Biochemist: Which surface does this minibinder cover? Its target is a SnoaL-like domain-containing protein from Actinomycetospora.

Target: MTTTTDTATVVRGIYDAFGRGDVPAVLGAFDPEIEWYESTGRIRGTYRGPQGVLDGVFVPISEEWEGFTVDTERLVSEGDVVVAVGTYRATCRATGKAMTSRFAHVWELRDGRAVRFEQIADTESFNAALS

Starting binder: SSFDVFGGLSPRERRLLRRLTMLMVKMKQNGPTEDDLEEFKDVLDDAEEAAEEIDPKDVKKKRAFRFYLRIARGFYKRNKYILKLQ

Structure prediction before any mutation:
């Protein structure tokens, strides 16, 4: 069985799971010691492991934003690194303001699991909707 | 396409879905144990009860919560079968 060193396929699977709301499938693709970096909003910071990402990123995003989507437009891969470029869209629950923010996500994989994630995004557009 | 399932949950609902989620991740990564499945079943039963208490007017919440429970029920059945086969 040939599986899993196609890093772009693993990352596409993560976005597909995210798009259908399958949080266990998303988190299940992570290494237990994944390092996760966010650059925008109140979630700006660093997180470790699937539980850290769930509690520090996914839950707060769900609480702060309505209809949060991650639309990938382009994936580029080389070796164990995948870069996804796309657009966030959501409405801030507290302010009612619509947000559209461009992002780049840098994924690093090992043995078919994500070991590092870094979010780089248009922080001005993202943060402007919060207040 | 979003993680909206955690938006607008009561503290009890949030605790139940988060625990189901982490148990599924654990069993997916390490394989199921009898203890994991026993806890999962208990949490799932509580989540099913909580789902019956959701305001029927909150259509989006009901739909998202029920979708998540379908994922959890399918996961339970598959992993109970896997454990039975050893």
């Amino acid at each position: 069985m040939t599986t899993t060193t196609d890093t772009a396929t693993v990352v596409r699977g993560i976005y597909d799971a995210f798009g259908r709301g399958d949080v266990p499938a998303v988190l299940g693709a992570f290494d237990p010691e994944i390092e996760w970096y966010e650059s925008t909003g109140r979630i700006r910071g660093t997180y470790r492991g699937p539980q850290g990402v769930l509690d520090g990123v996914f839950v707060p995003i769900s609480e702060e934003w309505e209809g949060f989507t991650v639309d990938t437009e382009r994936l580029v891969s080389e070796g164990d690194v995948v870069v996804a470029v796309g657009t966030y869209r959501a409405t801030c629950r507290a302010t009612g303001k619509a947000m559209t923010s461009r992002f780049a996500h840098v994924w690093e994989l090992r043995d078919g699991r994500a070991v590092r994630f870094e979010q780089i995004a248009d922080t001005e557009s993202f943060n402007a909707a919060l207040s | 396409s979003s993680f909206d399932v955690f938006g607008g949950l009561s503290p009890r609902e949030r605790r139940l879905l988060r625990r189901l989620t982490m148990l599924m991740v654990k069993m997916k990564q390490n394989g199921p144990t009898e203890d994991d499945l026993e806890e999962f079943k208990d949490v799932l039963d509580d989540a099913e009860e909580a789902a019956e208490e959701i305001d029927p007017k909150d259509v989006k919440k009901k739909r998202a919560f029920r979708f998540y429970l379908r994922i959890a029920r399918g996961f339970y059945k598959r992993n109970k079968y896997i454990l039975k086969l050893q």

Structural biologist: It covers a largely helical patch of hydrophobic and charged residues, mainly using its N-terminal loop and first helix. All structures and binding outcomes here are computed, not measured. Each trial modifies the incumbent, the best design so far, and only improvements carry forward.

Biochemist: Would F3L, in the binder's loop, make a stronger or weaker binder?

Structural biologist: Neither; predicted binding is comparable. Leucine keeps the phenylalanine's contacts with target F18 and F58, trades V23 for I61, and loses a backbone hydrogen bond to S62. An aromatic ring seems optional here.

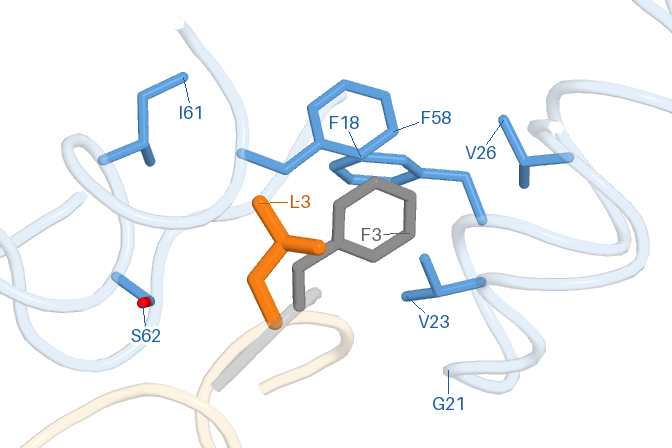
F3L, with the old side chain gray, the new one orange, and target residues including F18, F58 and I61 blue. Dashes in these pictures mark polar contacts in a single prediction; the description keeps to bonds found in a majority of the models.

Biochemist: Should K28S, in the first helix, be considered a downgrade?

Structural biologist: No, it is modelled as a lateral move. Lysine rests against target G28, while the shorter serine has no steady partner, suggesting that the lysine contributes little.

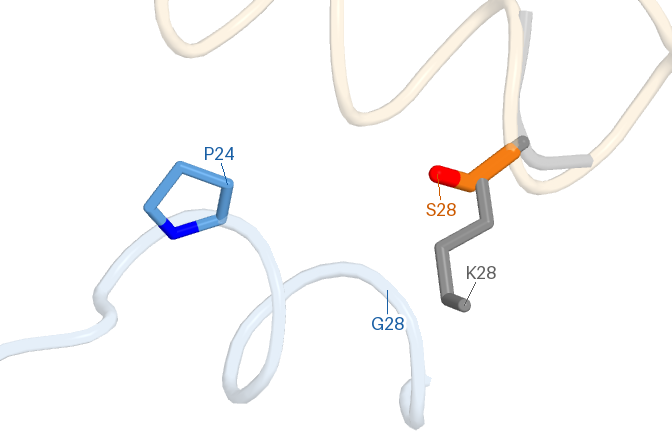
K28S beside target P24 and G28.

Biochemist: Is binding diminished with the loop mutations S2Y and F6N?

Structural biologist: Yes, greatly, in the prediction. Binder position 2 moves from target F68 to V23. Position 6 gives up target V23, L54 and V59 for a hydrogen bond to S62. Losing that hydrophobic cover may be costly, though neither mutation is isolated.

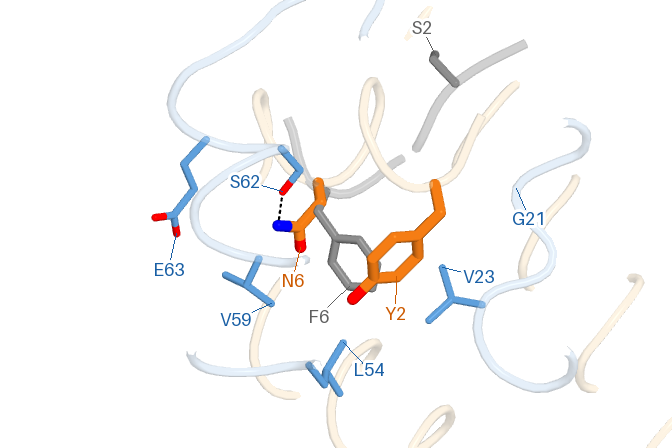
S2Y and F6N near target V23, L54, V59 and S62, with the old binder laid onto the new pose.

Biochemist: Would S2H with F3Y bind more strongly or weakly?

Structural biologist: Far more weakly, as computed. Binder position 2 shifts from target F68 to G19, and the tyrosine leaves target F18, V23 and F58, merely brushing G21. Its hydroxyl may be unwelcome among those nonpolar side chains.

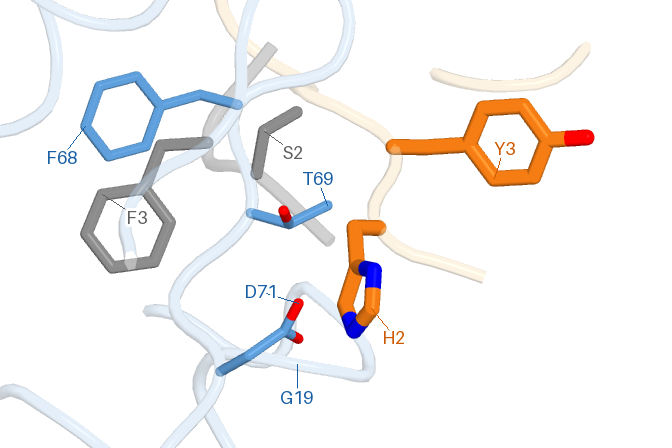
S2H and F3Y near target G19 and F68, with the old binder laid onto the new pose.

Biochemist: Is M24Q, in the first helix, a downgrade from the incumbent?

Structural biologist: No, a predicted upgrade, and it becomes the incumbent. Both methionine and the more polar glutamine lie against target P24, so the contacts don't explain the gain.

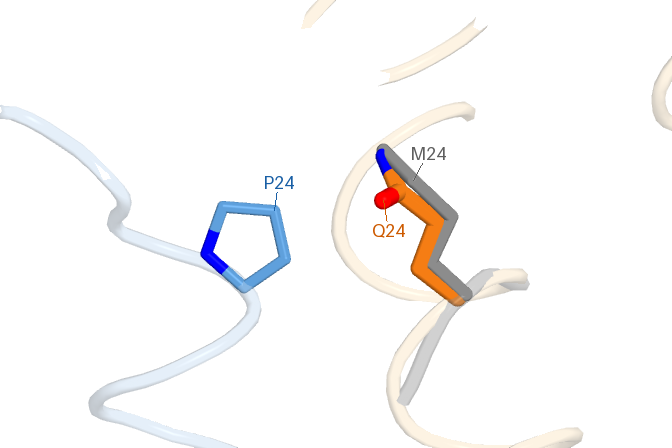
M24Q beside target P24.

Biochemist: Do F6D and M22W together diminish binding?

Structural biologist: Yes, predicted binding falls sharply. In the incumbent, F6 touches target L54 and V59, and first-helix M22 touches target P50, Q51 and L54. The variant cannot be placed reliably. Charge on a hydrophobic surface or tryptophan's bulk could be responsible.

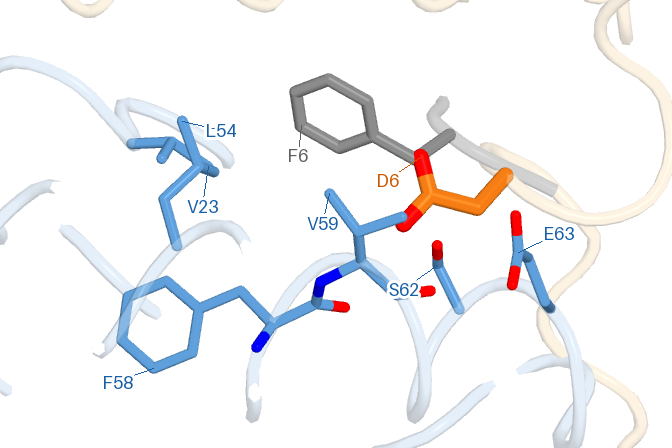
F6D near target L54 and V59, with the variant laid onto the earlier pose.

Biochemist: With S1Y and M22G, would you expect a stronger or weaker binder?

Structural biologist: I would expect a much weaker one. The binder's terminal S1 only grazes the target, whereas M22 covers target P50, Q51 and L54. No dependable pose emerges. Glycine removes that side chain and may loosen the helix, though the tyrosine could also contribute.

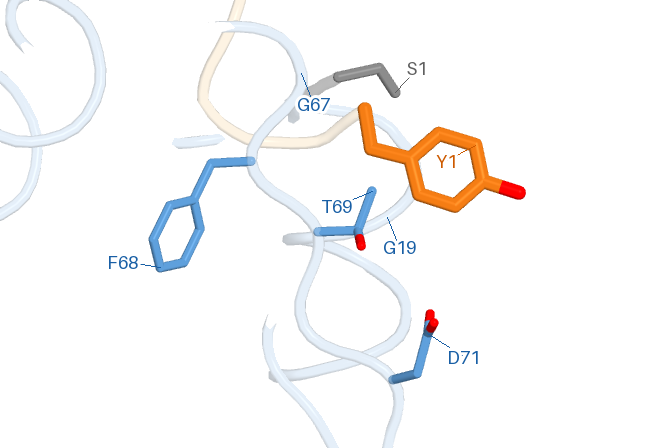
S1Y near target G19, G67, F68 and T69.

Biochemist: Should F6V with Y68R count as a downgrade?

Structural biologist: Yes, a large one by prediction. Valine loses the contacts with target L54 and V59, and arginine, in the third helix, only skims target V23 and P24, where tyrosine sits snugly. Two hydrophobic contacts thus weaken together, apparently outweighing a new backbone hydrogen bond from binder F3 to target F68.

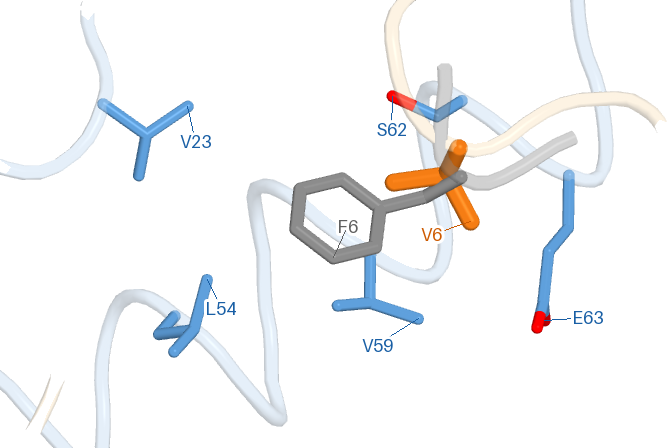
F6V near target L54, V59, S62 and E63.

Biochemist: Is binding diminished in the V25M variant?

Structural biologist: Yes, severely, as modelled. This first-helix valine nestles against target L27 and P50. With methionine the binder's placement is uncertain; perhaps the space suits only a compact side chain.

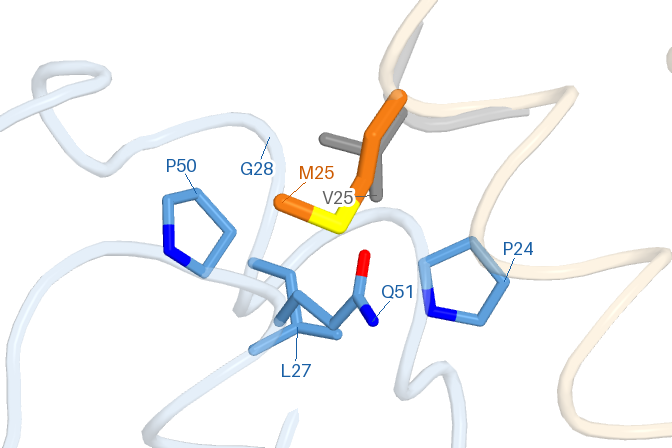
V25M near target L27 and P50, with the variant laid onto the earlier pose.

Biochemist: Would F3V plus F6V strengthen or weaken binding?

Structural biologist: Weaken it greatly, the prediction says. The two rings cover target F18, V23, F58, F68, L54 and V59, while the valine variant finds no convincing pose. Valine is hydrophobic too, so reach probably matters at one or both positions.

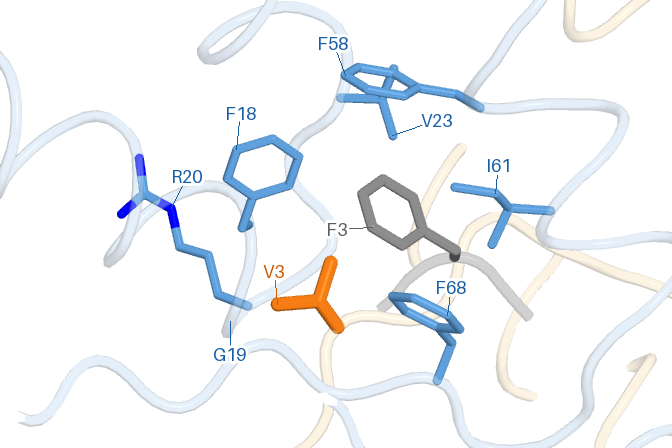
F3V near target F18, V23, F58 and F68, with the variant laid onto the earlier pose.

Biochemist: Is K28E with I71H a step down?

Structural biologist: Yes, a computed downgrade. Lysine's faint contacts disappear, third-helix position 71 lets go of target D22, and binder Y68 loses target V23. Since serine is tolerated at binder position 28, I suspect the lost third-helix packing, but glutamate's charge could also matter.

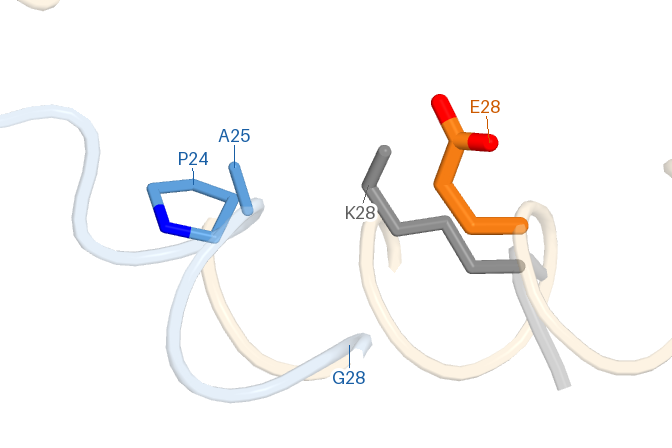
K28E near target P24, A25 and G28.

Biochemist: Does F3L with Q29N reduce binding?

Structural biologist: No, predicted binding is about the same. Leucine again meets target F18, F58 and I61. In the first helix, glutamine's hydrogen bond to the target F30 backbone and contact with P32 give way to asparagine's hydrogen bond with target R113, which may compensate.

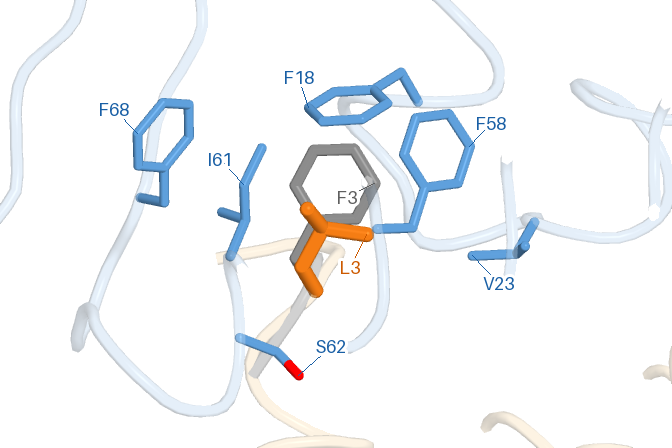
F3L among target F18, F58 and I61.

Biochemist: And F3L with the loop mutation G7A: stronger or weaker?

Structural biologist: Stronger, as modelled, and both carry forward. Leucine keeps target F18 and F58, exchanging V23 and F68 for I61 and S62. Alanine, like glycine, hardly reaches target S62 and R93. F3L alone is neutral in the starting design, so alanine may help, perhaps by restraining the loop, but the contacts don't settle it.

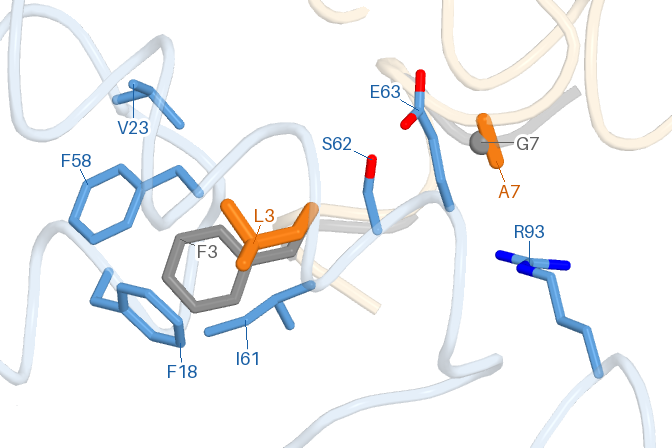
F3L and G7A near target F18, F58, I61, S62 and R93.

Biochemist: Should Q29K be considered a downgrade?

Structural biologist: Yes, a steep predicted one. Lysine still touches target P32 but loses the F30 hydrogen bond and the R113 contact, and binder V25, K28 and F67 each lose a contact too. Repulsion from target R113 is a plausible cause.

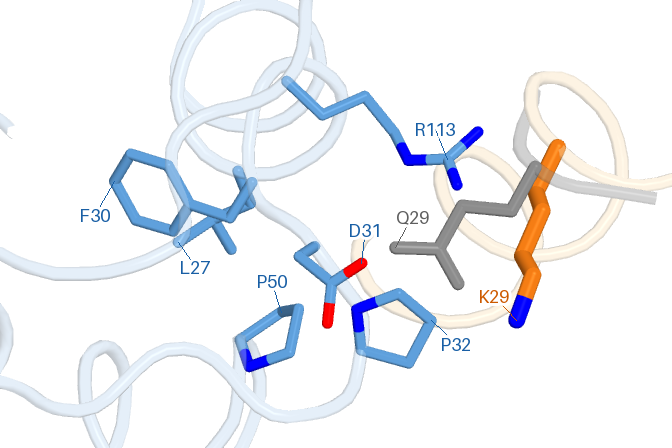
Q29K near target F30, P32 and R113.

Biochemist: Is binding diminished with K28Y and D45E?

Structural biologist: No, it is predicted to improve, and both join the incumbent. Lysine touches only target P24, whereas tyrosine spreads across P24, A25 and G28, small residues that could suit a flat ring. Binder position 45, in the second helix, has no steady target contact either way. Tyrosine offers the visible explanation, but isn't tested alone.

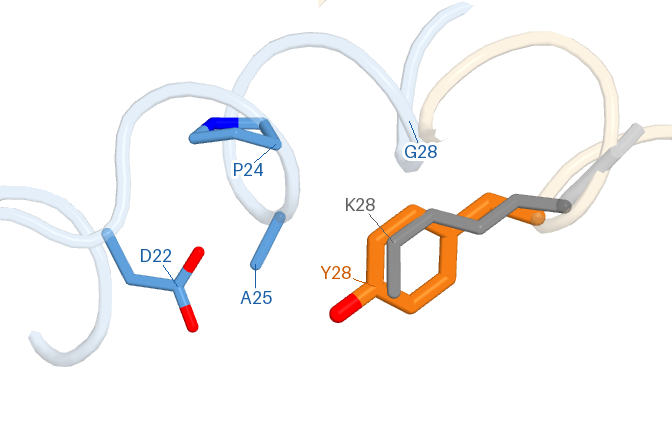
K28Y beside target P24, A25 and G28.

Biochemist: Would A7D with T21F give a stronger or weaker binder?

Structural biologist: A far weaker one, by prediction. Aspartate forms a salt bridge with target R93, but binder D4 loses its own bridge there and its hydrogen bond to target G67. In the first helix, phenylalanine adds target V23 to threonine's P24 and L54, while binder F6 loses that same valine. The newcomers seem to compete with existing contacts.

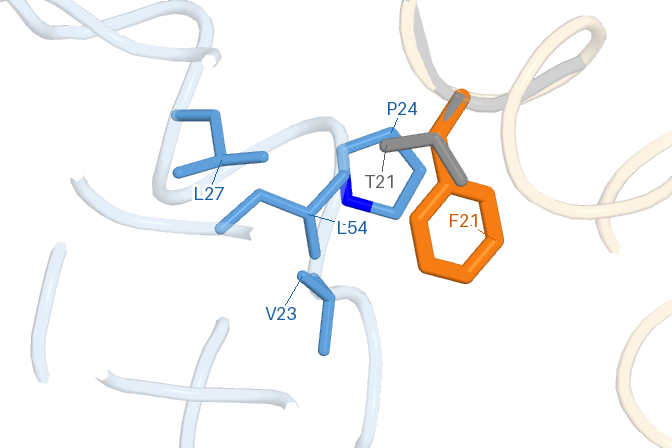
T21F near target V23, P24 and L54.

Biochemist: Is A7N a downgrade from the incumbent?

Structural biologist: No, the computed result is essentially level, so alanine stays. Asparagine sits more closely against target S62 and R93, without evident benefit.

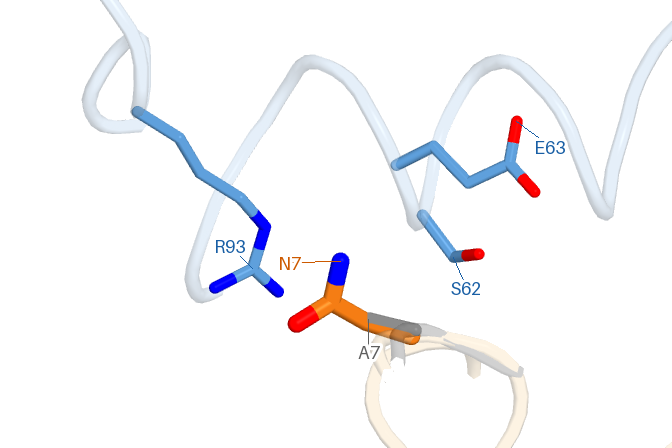
A7N near target S62, E63 and R93.

Biochemist: Do L3H and F6Q diminish binding?

Structural biologist: Yes, modelled binding drops steeply. Histidine keeps target F18 and gains a backbone hydrogen bond to S62, but loses F58 and I61. Glutamine gives up the ring's close fit with target V23, L54 and V59. Polar side chains again look ill suited to this patch.

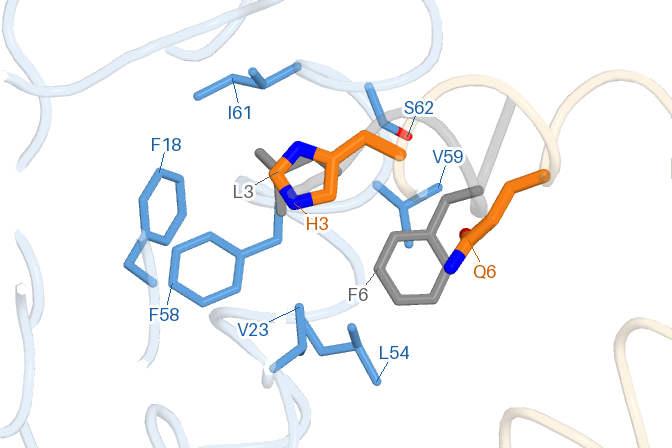
L3H and F6Q near target F18, L54, F58, V59 and S62.

Biochemist: Would you call R14F with Q24M stronger or weaker?

Structural biologist: Neither; the prediction is comparable, and the incumbent stays. First-helix position 14 exchanges a salt bridge with target E63 for hydrophobic contact with V59, while the restored methionine still touches target P24. Given glutamine's earlier advantage, the two mutations might offset each other.

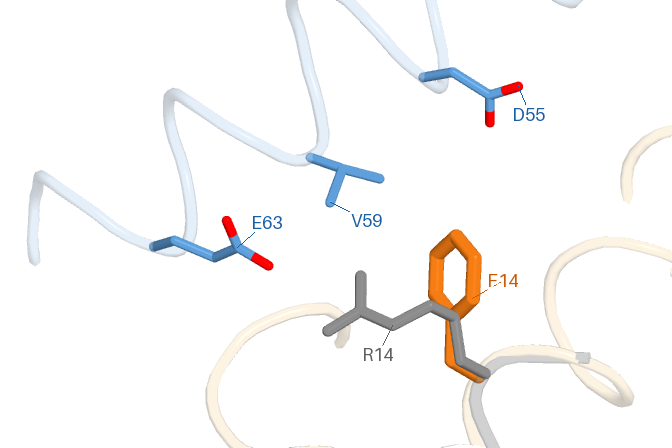
R14F near target D55, V59 and E63.

Biochemist: Which design is best overall?

Structural biologist: The one carrying F3L, G7A, M24Q, K28Y and D45E. It is predicted to bind far better than the start, with a confidently modelled interface.

Final binder: SSLDVFAGLSPRERRLLRRLTMLQVKMYQNGPTEDDLEEFKDVLEDAEEAAEEIDPKDVKKKRAFRFYLRIARGFYKRNKYILKLQ

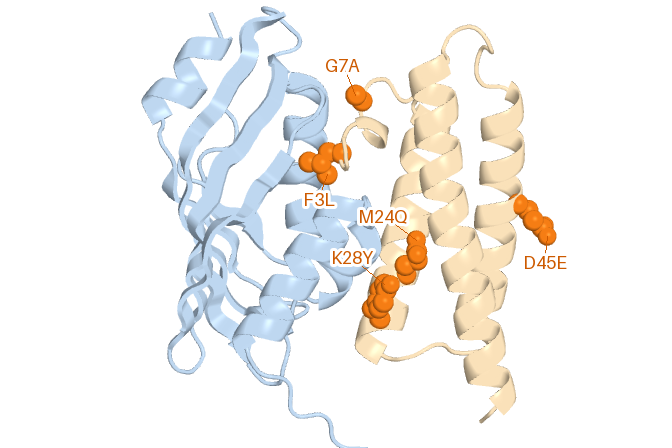
The final complex, with the target pale blue, the binder pale orange, and side chains that differ from the start as orange spheres.

Biochemist: So what does this target want from a binder?

Structural biologist: The predictions favor two hydrophobic anchors in the binder's loop: leucine or phenylalanine at position 3 against target F18 and F58, and phenylalanine at 6 against target V23, L54 and V59. Alanine or asparagine suits position 7. Along the first helix, they favor glutamine at 24, compact valine at 25, and an amide at 29 that hydrogen-bonds to target F30 or R113.

The best design also lays Y28 across target P24, A25 and G28, and keeps binder M22, Y68 and I71 in contact, though support for these comes from paired mutations. Binder D4, R14 and R18 form salt bridges with target R93, E63 and D55 respectively, of which the R14 bridge appears replaceable.

The predictions argue against methionine at 25 and lysine at 29 and, from paired mutations, against polar or undersized loop anchors and new contacts that displace existing ones.